Mutating a minibinder against a DsrE family protein

The surface that this binder covers belongs to a DsrE family protein from unclassified Nitrospinota and is built from helices and loops. It offers a nonpolar patch of phenylalanine, tyrosine and leucine side chains, a stretch of loop backbone available for hydrogen bonding, and a charged region of glutamate, arginine and lysine. The binder, an 89-residue miniprotein, meets it with β-strands and their connecting loops.

Target sequence: MKHVAVVIRKSPFNTCRNSEALRMTVGLTLADNAITVIFREEGVYTLLATQPSLIGSLGFDKHLETLQLLNVRVVAERESLEERKLSALKWDVERLARTEIARLLAEAEAIICY

Starting binder sequence: GEWRNFIILLTRNGNIIIIKDDVLLGQGPAESSDLWKKLPKEIADLFKKIVKEYGDKAEIIIHEINEKDEIEVILKYDDGTIETKIYKL

Predicted complex (target, then binder):
């Protein structure tokens, strides 16, 4: 078992990047890894609530639902949310300070950045 | 319309994001999107002005400041620098 941090730092919009990152993360979880998913910077936009007409168009909600069911640790950087004035999210995730995120990354055995 | 509790953003890859009442109302490329039509004229004019000057340099966050009819524009540059501007509409 390896402790792996998956960092999602870029916007989910007009790209498949974050959907692909989350799908890969599900695969890592099934391969007996201890995974923490960390959303920071523009990556936090992945966690926004959307109006119903938009829900199916973004593609990553299914993977987030699966990670939640697998009890994967999902974290959002608190400063990234505050700097963008985001208080409400669709997903109930841990909100950790940037310094706490740095500690998690320092303790991880592998870091995968998207 | 009453436009309160909103956030309008430009991502570093050029997408406009409109959030109102904590819900994403729309997103799309700035240059090809009808999203400008969803905004009140004064807000749309301000956003276009800011995007023209800063859109190739910074992530842009525009939001209402409380009940004072002021708009805060936050510019987040790639080097980590943050600049804030206040406008009254």
């Amino acid at each position: 078992m390896k402790h792996v941090a998956v960092v999602i730092r870029k916007s989910p919009f007009n790209t498949c990047r974050n959907s692909e990152a989350l799908r890969m993360t599900v695969g890592l979880t099934l391969a007996d890894n201890a995974i923490t998913v960390i959303f920071r910077e523009e990556g936090v936009y992945t966690l926004l609530a959307t109006q119903p007409s938009l829900i199916g168009s973004l593609g990553f909600d299914k993977h987030l639902e699966t990670l939640q069911l697998l009890n994967v640790r999902v974290v959002a950087e608190r400063e990234s949310l505050e700097e963008r004035k985001l208080s409400a999210l669709k997903w109930d995730v841990e909100r950790l300070a940037r310094t706490e995120i740095a500690r998690l990354l320092a303790e991880a055995e592998a870091i995968i950045c998207y | 319309g009453e436009w309160r509790n909103f956030i309008i953003l430009l991502t570093r890859n050029g997408n406009i994001i409109i959030i109102k009442d904590d819900v994403l109302l729309g997103q799309g490329p700035a240059e090809s999107s009808d999203l400008w039509k969803k905004l009140p004229k004064e807000i749309a004019d301000l956003f276009k002005k800011i995007v023209k000057e800063y859109g190739d340099k910074a992530e842009i966050i525009i939001h209402e400041i409380n009940e004072k009819d002021e708009i805060e524009v936050i510019l987040k540059y790639d080097d980590g620098t943050i600049e804030t501007k206040i406008y009254k509409l």

Every structure and outcome described here is computed, and none has been confirmed by experiment. Each variant carries one mutation in the binder and is compared with the parent sequence, meaning the best design up to that point.

1. Should I61→W be adopted, the target is predicted to be held far more weakly. In the parent sequence, I61 lies on the fourth strand and rests against target R84. With tryptophan there, the binder has no reliable placement on the target. The large indole ring probably cannot be accommodated where the compact isoleucine fits, and I61 is retained.

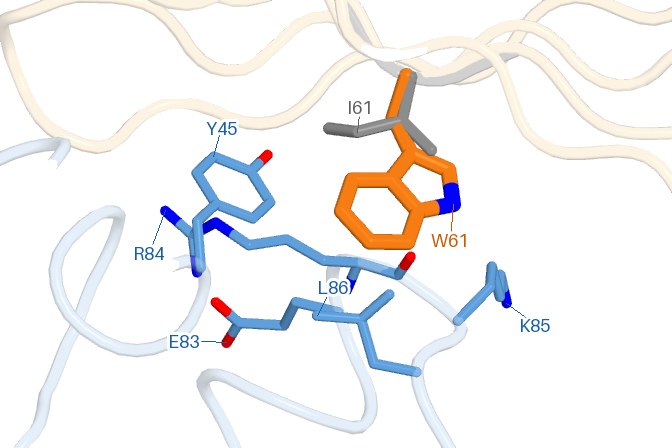
I61→W laid onto the parent's pose, with the old side chain in gray, the new one in orange, and target Y45, E83, R84, K85 and L86 in blue. The close-ups each come from a single predicted structure, whose polar contacts are dashed; the text goes by what most predictions agree on, which may be fewer bonds.

2. Should R12→A be made, recognition of the target is expected to deteriorate sharply. Binder R12, in the loop after the first strand, lies against target E42 and hydrogen bonds to it through the backbone. The variant yields no dependable model of the complex. Since alanine has the same backbone groups, the loss suggests that the long, positive side chain matters beside this acidic residue. R12 stays.

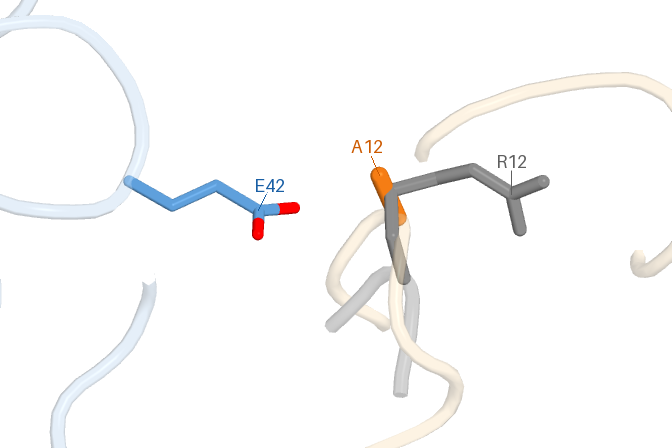
R12→A, shown with target E42.

3. Following L9→F, the binder is predicted to bind less tightly. L9 projects from the first strand onto target Y45. Phenylalanine might in principle pair with that aromatic ring, but the variant settles into no clear binding arrangement. A larger, stiffer side chain may crowd this spot, and the mutation is dropped.

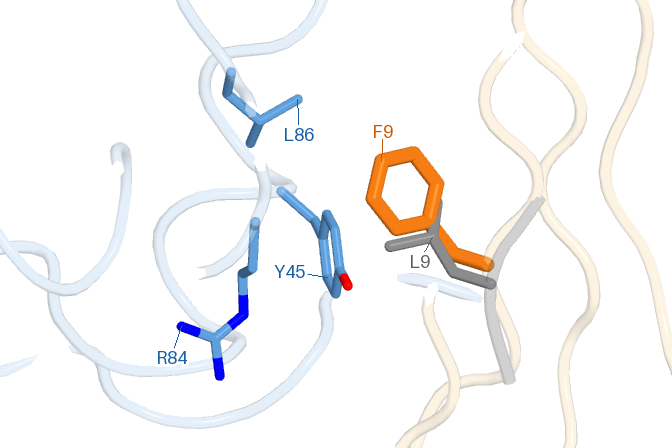
L9→F, shown with target Y45, R84 and L86.

4. Predicted affinity after N13→D stands above that of the parent sequence. Binder N13, a loop residue, hydrogen bonds to the backbone of target F13, whereas aspartate only grazes target S11 and F13. Elsewhere, binder I74 comes to rest on target K85, and binder I82 on target E83. A small shift in how the binder sits may therefore outweigh the lost hydrogen bond. D13 is carried forward in the new parent sequence.

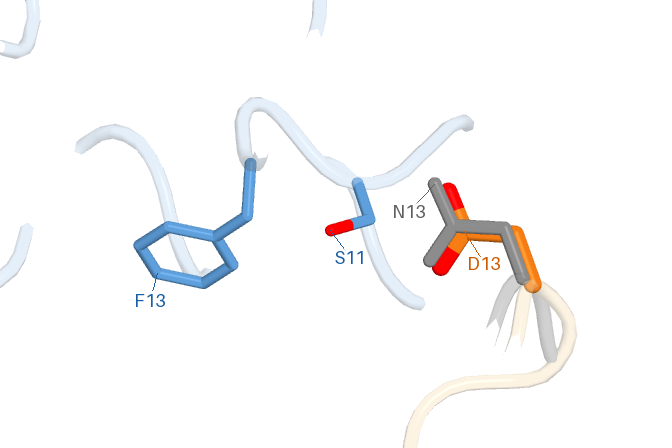
N13→D, shown with target S11 and F13.

5. Should R12→N be adopted, the modelled hold on the target becomes much weaker. Arginine provides packing and a backbone hydrogen bond at target E42, and with asparagine the complex can no longer be modelled with confidence. Taken with the alanine variant, this suggests that polarity alone cannot replace the reach or charge of arginine, which is kept.

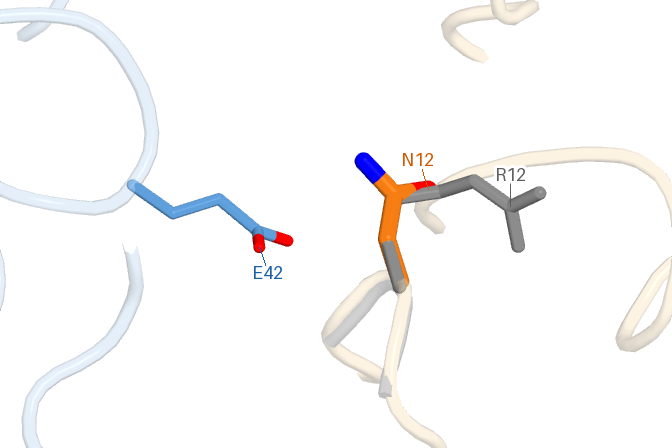
R12→N, shown with target E42.

6. Should L24→V be made, recognition is predicted to improve. On the third strand, L24 touches target F13, T50 and L54 and forms backbone hydrogen bonds with target A49 and Q51. Valine instead lies against target A49, and its binder neighbors V23 and L25 lose their contacts with that loop, while binder N15 gains a hydrogen bond to target N14. These contacts do not readily explain the gain, although the preference of β-branched residues for strands may contribute. V24 joins D13 in the parent sequence.

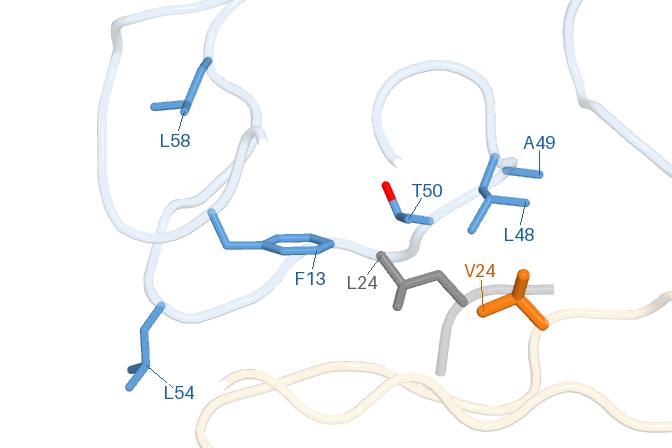
L24→V, shown with target F13, L48, A49, T50, L54 and L58.

7. Following I17→F, the binder is expected to bind less tightly. I17, on the second strand, nestles against target F13, Y45 and L48. Phenylalanine keeps the aromatic partners but loses L48, even as binder V23 and V24 gain contacts around target Q51. A branched aliphatic side chain apparently matches this patch better than a flat ring, so I17 remains.

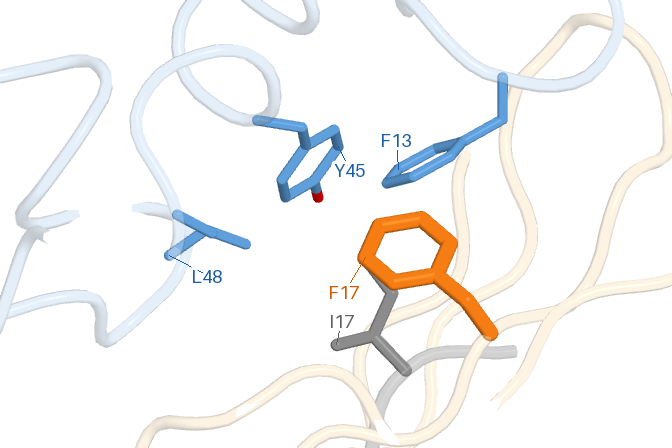
I17→F, shown with target F13, Y45 and L48.

8. Computed affinity after V24→Y stands below that of the parent sequence. Tyrosine preserves the contact with target A49 and also reaches target T50, so lost packing is not the explanation. Both leucine and tyrosine fare worse than valine, which suggests that bulk is unhelpful beside this target loop. V24 is retained.

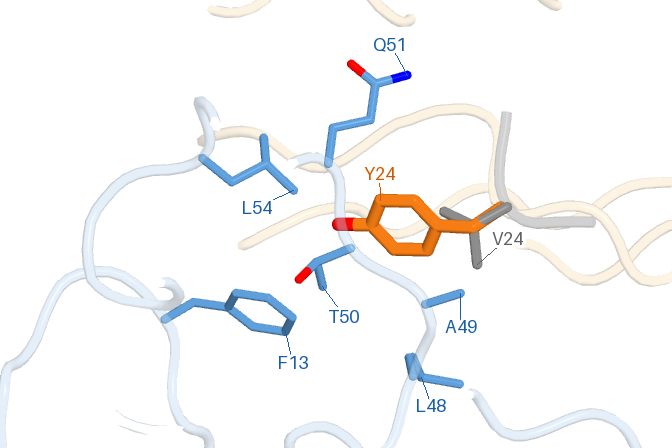
V24→Y, shown with target F13, L48, A49, T50, Q51 and L54.

9. Should I7→E be adopted, the target is predicted to be held about as tightly as before. Both residues lean on target K85 from the first strand, and the glutamate forms no salt bridge despite its complementary charge. Binder N15 and V23 gain contacts, while binder I17 loses target Y45. The position seems tolerant of this change, but with no clear gain the parent sequence keeps I7.

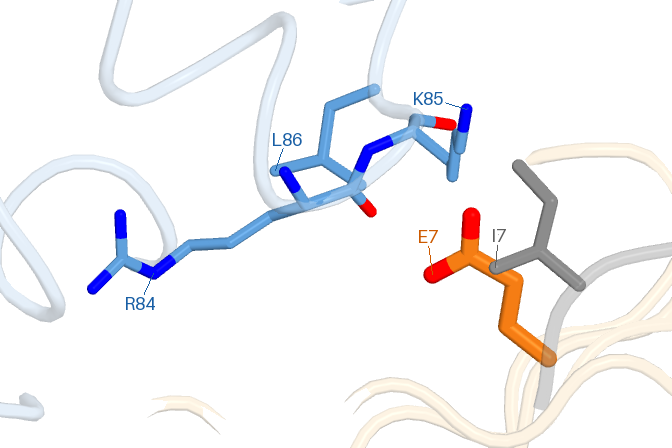
I7→E, shown with target R84, K85 and L86.

10. Should I74→W be made, modelled recognition deteriorates greatly. I74, on the fifth strand, only brushes target E83 and K85 in the current parent sequence. Tryptophan makes fuller contact with E83, and binder V23 gains packing, but binder I17 parts from target Y45. The bulky ring may shift the sheet, though these contacts alone do not account for so large a loss. I74 stays.

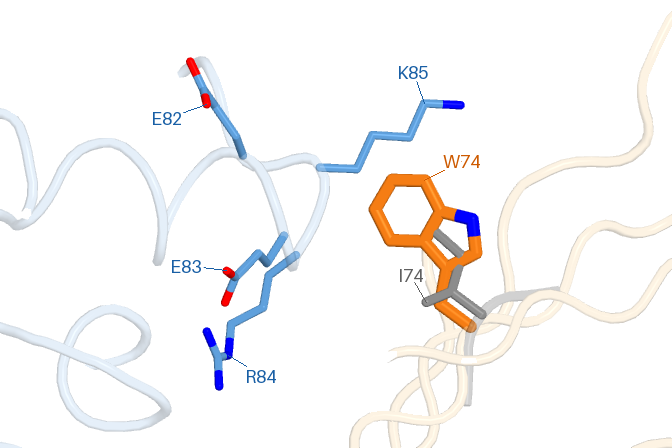
I74→W, shown with target E82, E83, R84 and K85.

11. Following E59→K, the binder is predicted to bind far less tightly. E59, on the fourth strand, forms a salt bridge with target R84 and a hydrogen bond with target Y45, while lying close to the like charge of target E42. Lysine could complement E42, yet the variant has no convincing docked position. The interactions with R84 and Y45 probably outweigh any repulsion, and E59 is kept.

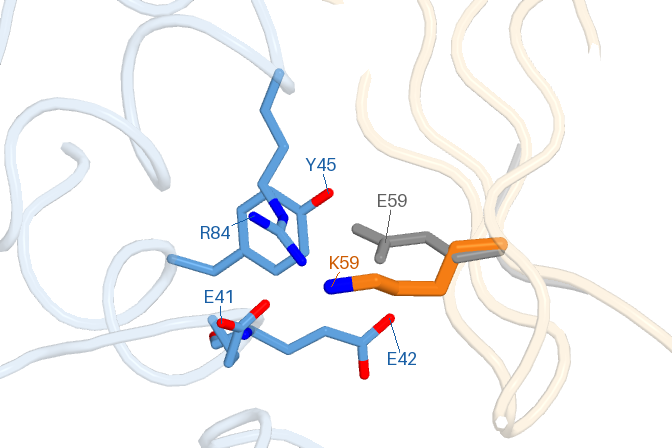
E59→K laid onto the parent's pose, with target E41, E42, Y45 and R84.

12. Expected affinity after H63→E falls below that of the parent sequence. Histidine and glutamate both lie against target K85 from the fourth strand, and again no salt bridge to that lysine appears. Binder D13 gains one with target R17, but binder I17 loses target Y45, and binder N15 trades its hydrogen bond with target N14 for one with the backbone of target F13. These mixed changes leave the cause unclear. H63 remains.

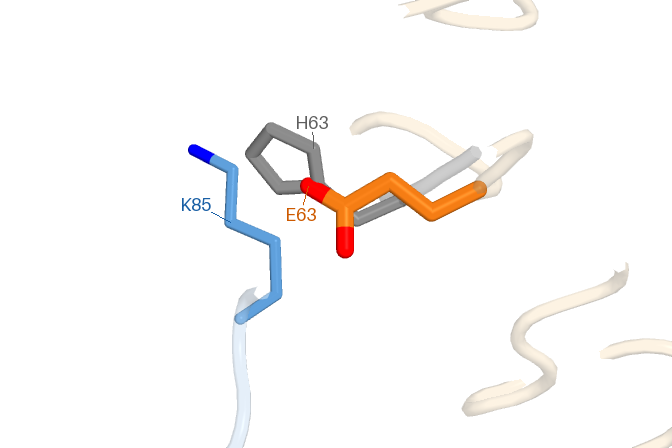
H63→E, shown with target K85.

13. Should V24→D be adopted, the target is expected to be held much more weakly. Valine sits against target A49, whereas the aspartate variant cannot be placed with any certainty. Aspartate is similar in size, so its charge near a largely nonpolar surface, or its poor suitability for strands, is the likelier problem. The parent sequence is unchanged.

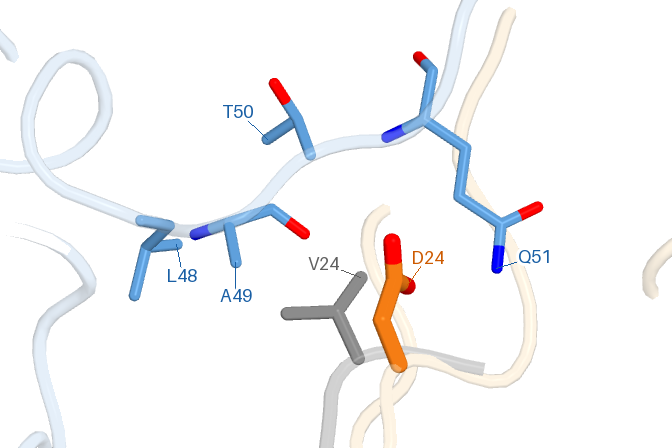
V24→D laid onto the parent's pose, with target L48, A49, T50 and Q51.

14. Should L9→E be made, recognition is predicted to deteriorate severely. Glutamate touches target Y45 as leucine does and adds a hydrogen bond to it, but binder E59 loses its own bond to that tyrosine and binder T11 loses its packing there. Binder E9 and D13 also both lie near target E42. The new carboxylate appears to compete with E59 while concentrating negative charge, and it is not carried forward.

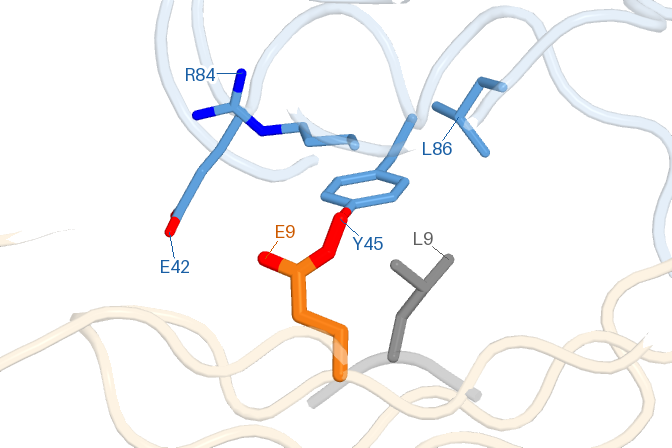
L9→E, shown with target E42, Y45, R84 and L86.

15. Following E59→D, computed binding is far weaker. Aspartate keeps the charge but is one methylene group shorter, and no trustworthy complex emerges. Negative charge alone thus seems insufficient, probably because the side chain needs the length of glutamate to engage target Y45 and R84 together. E59 stays.

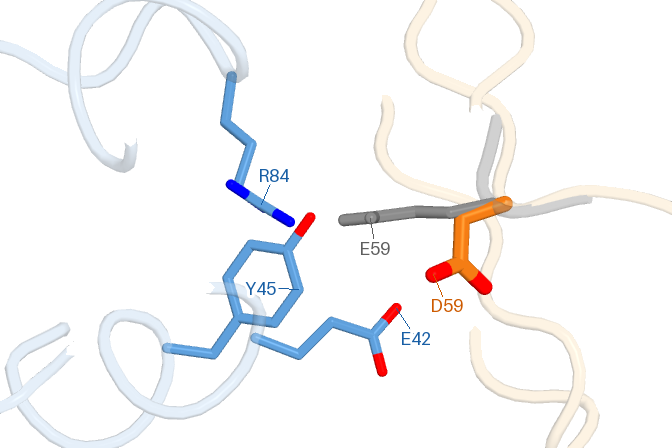
E59→D laid onto the parent's pose, with target E42, Y45 and R84.

16. Modelled affinity after K76→Q stands below that of the parent sequence. K76, on the fifth strand, forms a salt bridge with target E83 while sitting near the positive target R84. Glutamine instead hydrogen bonds to R84 and to the backbone of E83. Among other shifts, binder T11 and I17 both lose target Y45. The neutral bonds apparently do not repay these losses, so K76 is retained.

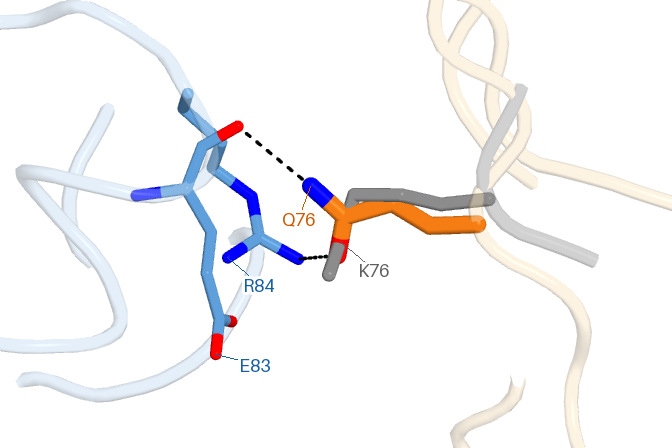
K76→Q, shown with target E83 and R84.

17. Should E59→L be adopted, the predicted hold on the target is far weaker. Leucine removes the like charge beside target E42, but it can supply neither the hydrogen bond to target Y45 nor the salt bridge to target R84, and the binder's position becomes uncertain. Together with lysine and aspartate, it points to a need for both charge and reach. E59 is again kept.

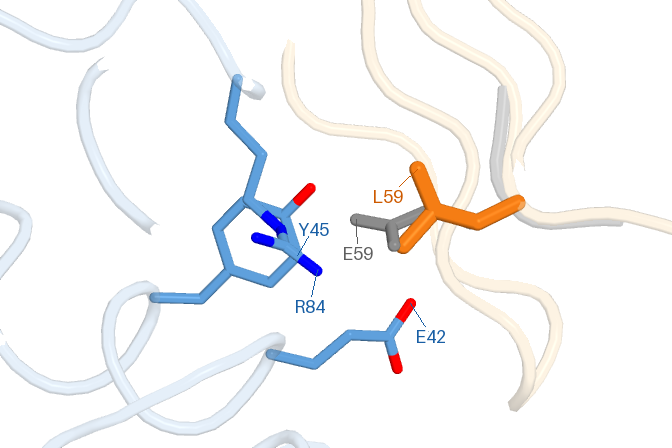
E59→L laid onto the parent's pose, with target E42, Y45 and R84.

18. Should L9→A be made, recognition is expected to improve. Leucine presses on target Y45, which alanine scarcely reaches. Binder T11 moves from target Y45 to target E42, binder D13 gains a salt bridge with target R17, and binder N15 switches its hydrogen bond from target N14 to the backbone of target F13. A small, neutral residue may let the adjoining loop settle better, an interpretation consistent with the losses from phenylalanine and glutamate. A9 enters the parent sequence.

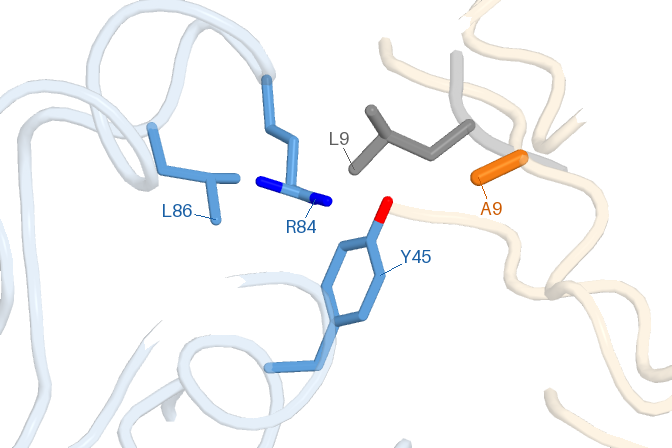
L9→A, shown with target Y45, R84 and L86.

19. Following E2→S, the binder is predicted to bind about as tightly as the parent sequence. Neither residue makes lasting contact with the target from this loop near the amino terminus. Binder Q27 loses a hydrogen bond to the backbone of target N14 at no evident cost. The mutation is not carried forward.

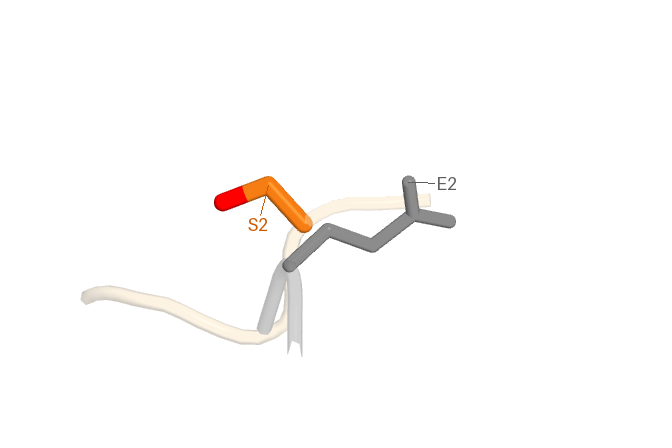
E2→S, with no target residue close enough to be drawn.

The best design overall is variant 18, which carries L9→A/N13→D/L24→V. Its predicted binding is far better than that of the starting design, and its interface is modelled with confidence.

Final binder sequence: GEWRNFIIALTRDGNIIIIKDDVVLGQGPAESSDLWKKLPKEIADLFKKIVKEYGDKAEIIIHEINEKDEIEVILKYDDGTIETKIYKL

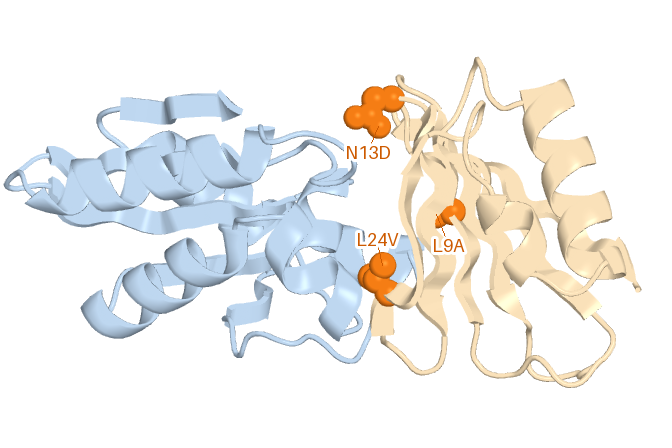
The whole final complex, with the target in pale blue, the binder in pale orange and the side chains of L9→A/N13→D/L24→V as orange spheres.

At the target's charged region, the predictions favor a glutamate at binder position 59, long enough to reach target Y45 and R84, and an arginine at position 12 against target E42. They also favor lysine at 76 for its salt bridge with target E83, histidine over glutamate at 63, and isoleucine over tryptophan at 61 and 74. Aspartate is preferred to asparagine at binder position 13, where it ultimately pairs with target R17.

Over the nonpolar patch and adjoining loop, the predictions favor modest aliphatic side chains. These are alanine at binder position 9 near target Y45, isoleucine at 17 against target F13 and Y45, and valine at 24, whose backbone pairs with target A49 and Q51 in the final model. They argue against aromatic bulk at binder positions 9, 17, 24, 61 and 74, against acidic residues at 9 and 24, and against giving up a salt bridge at 59 or 76 to relieve a nearby like charge.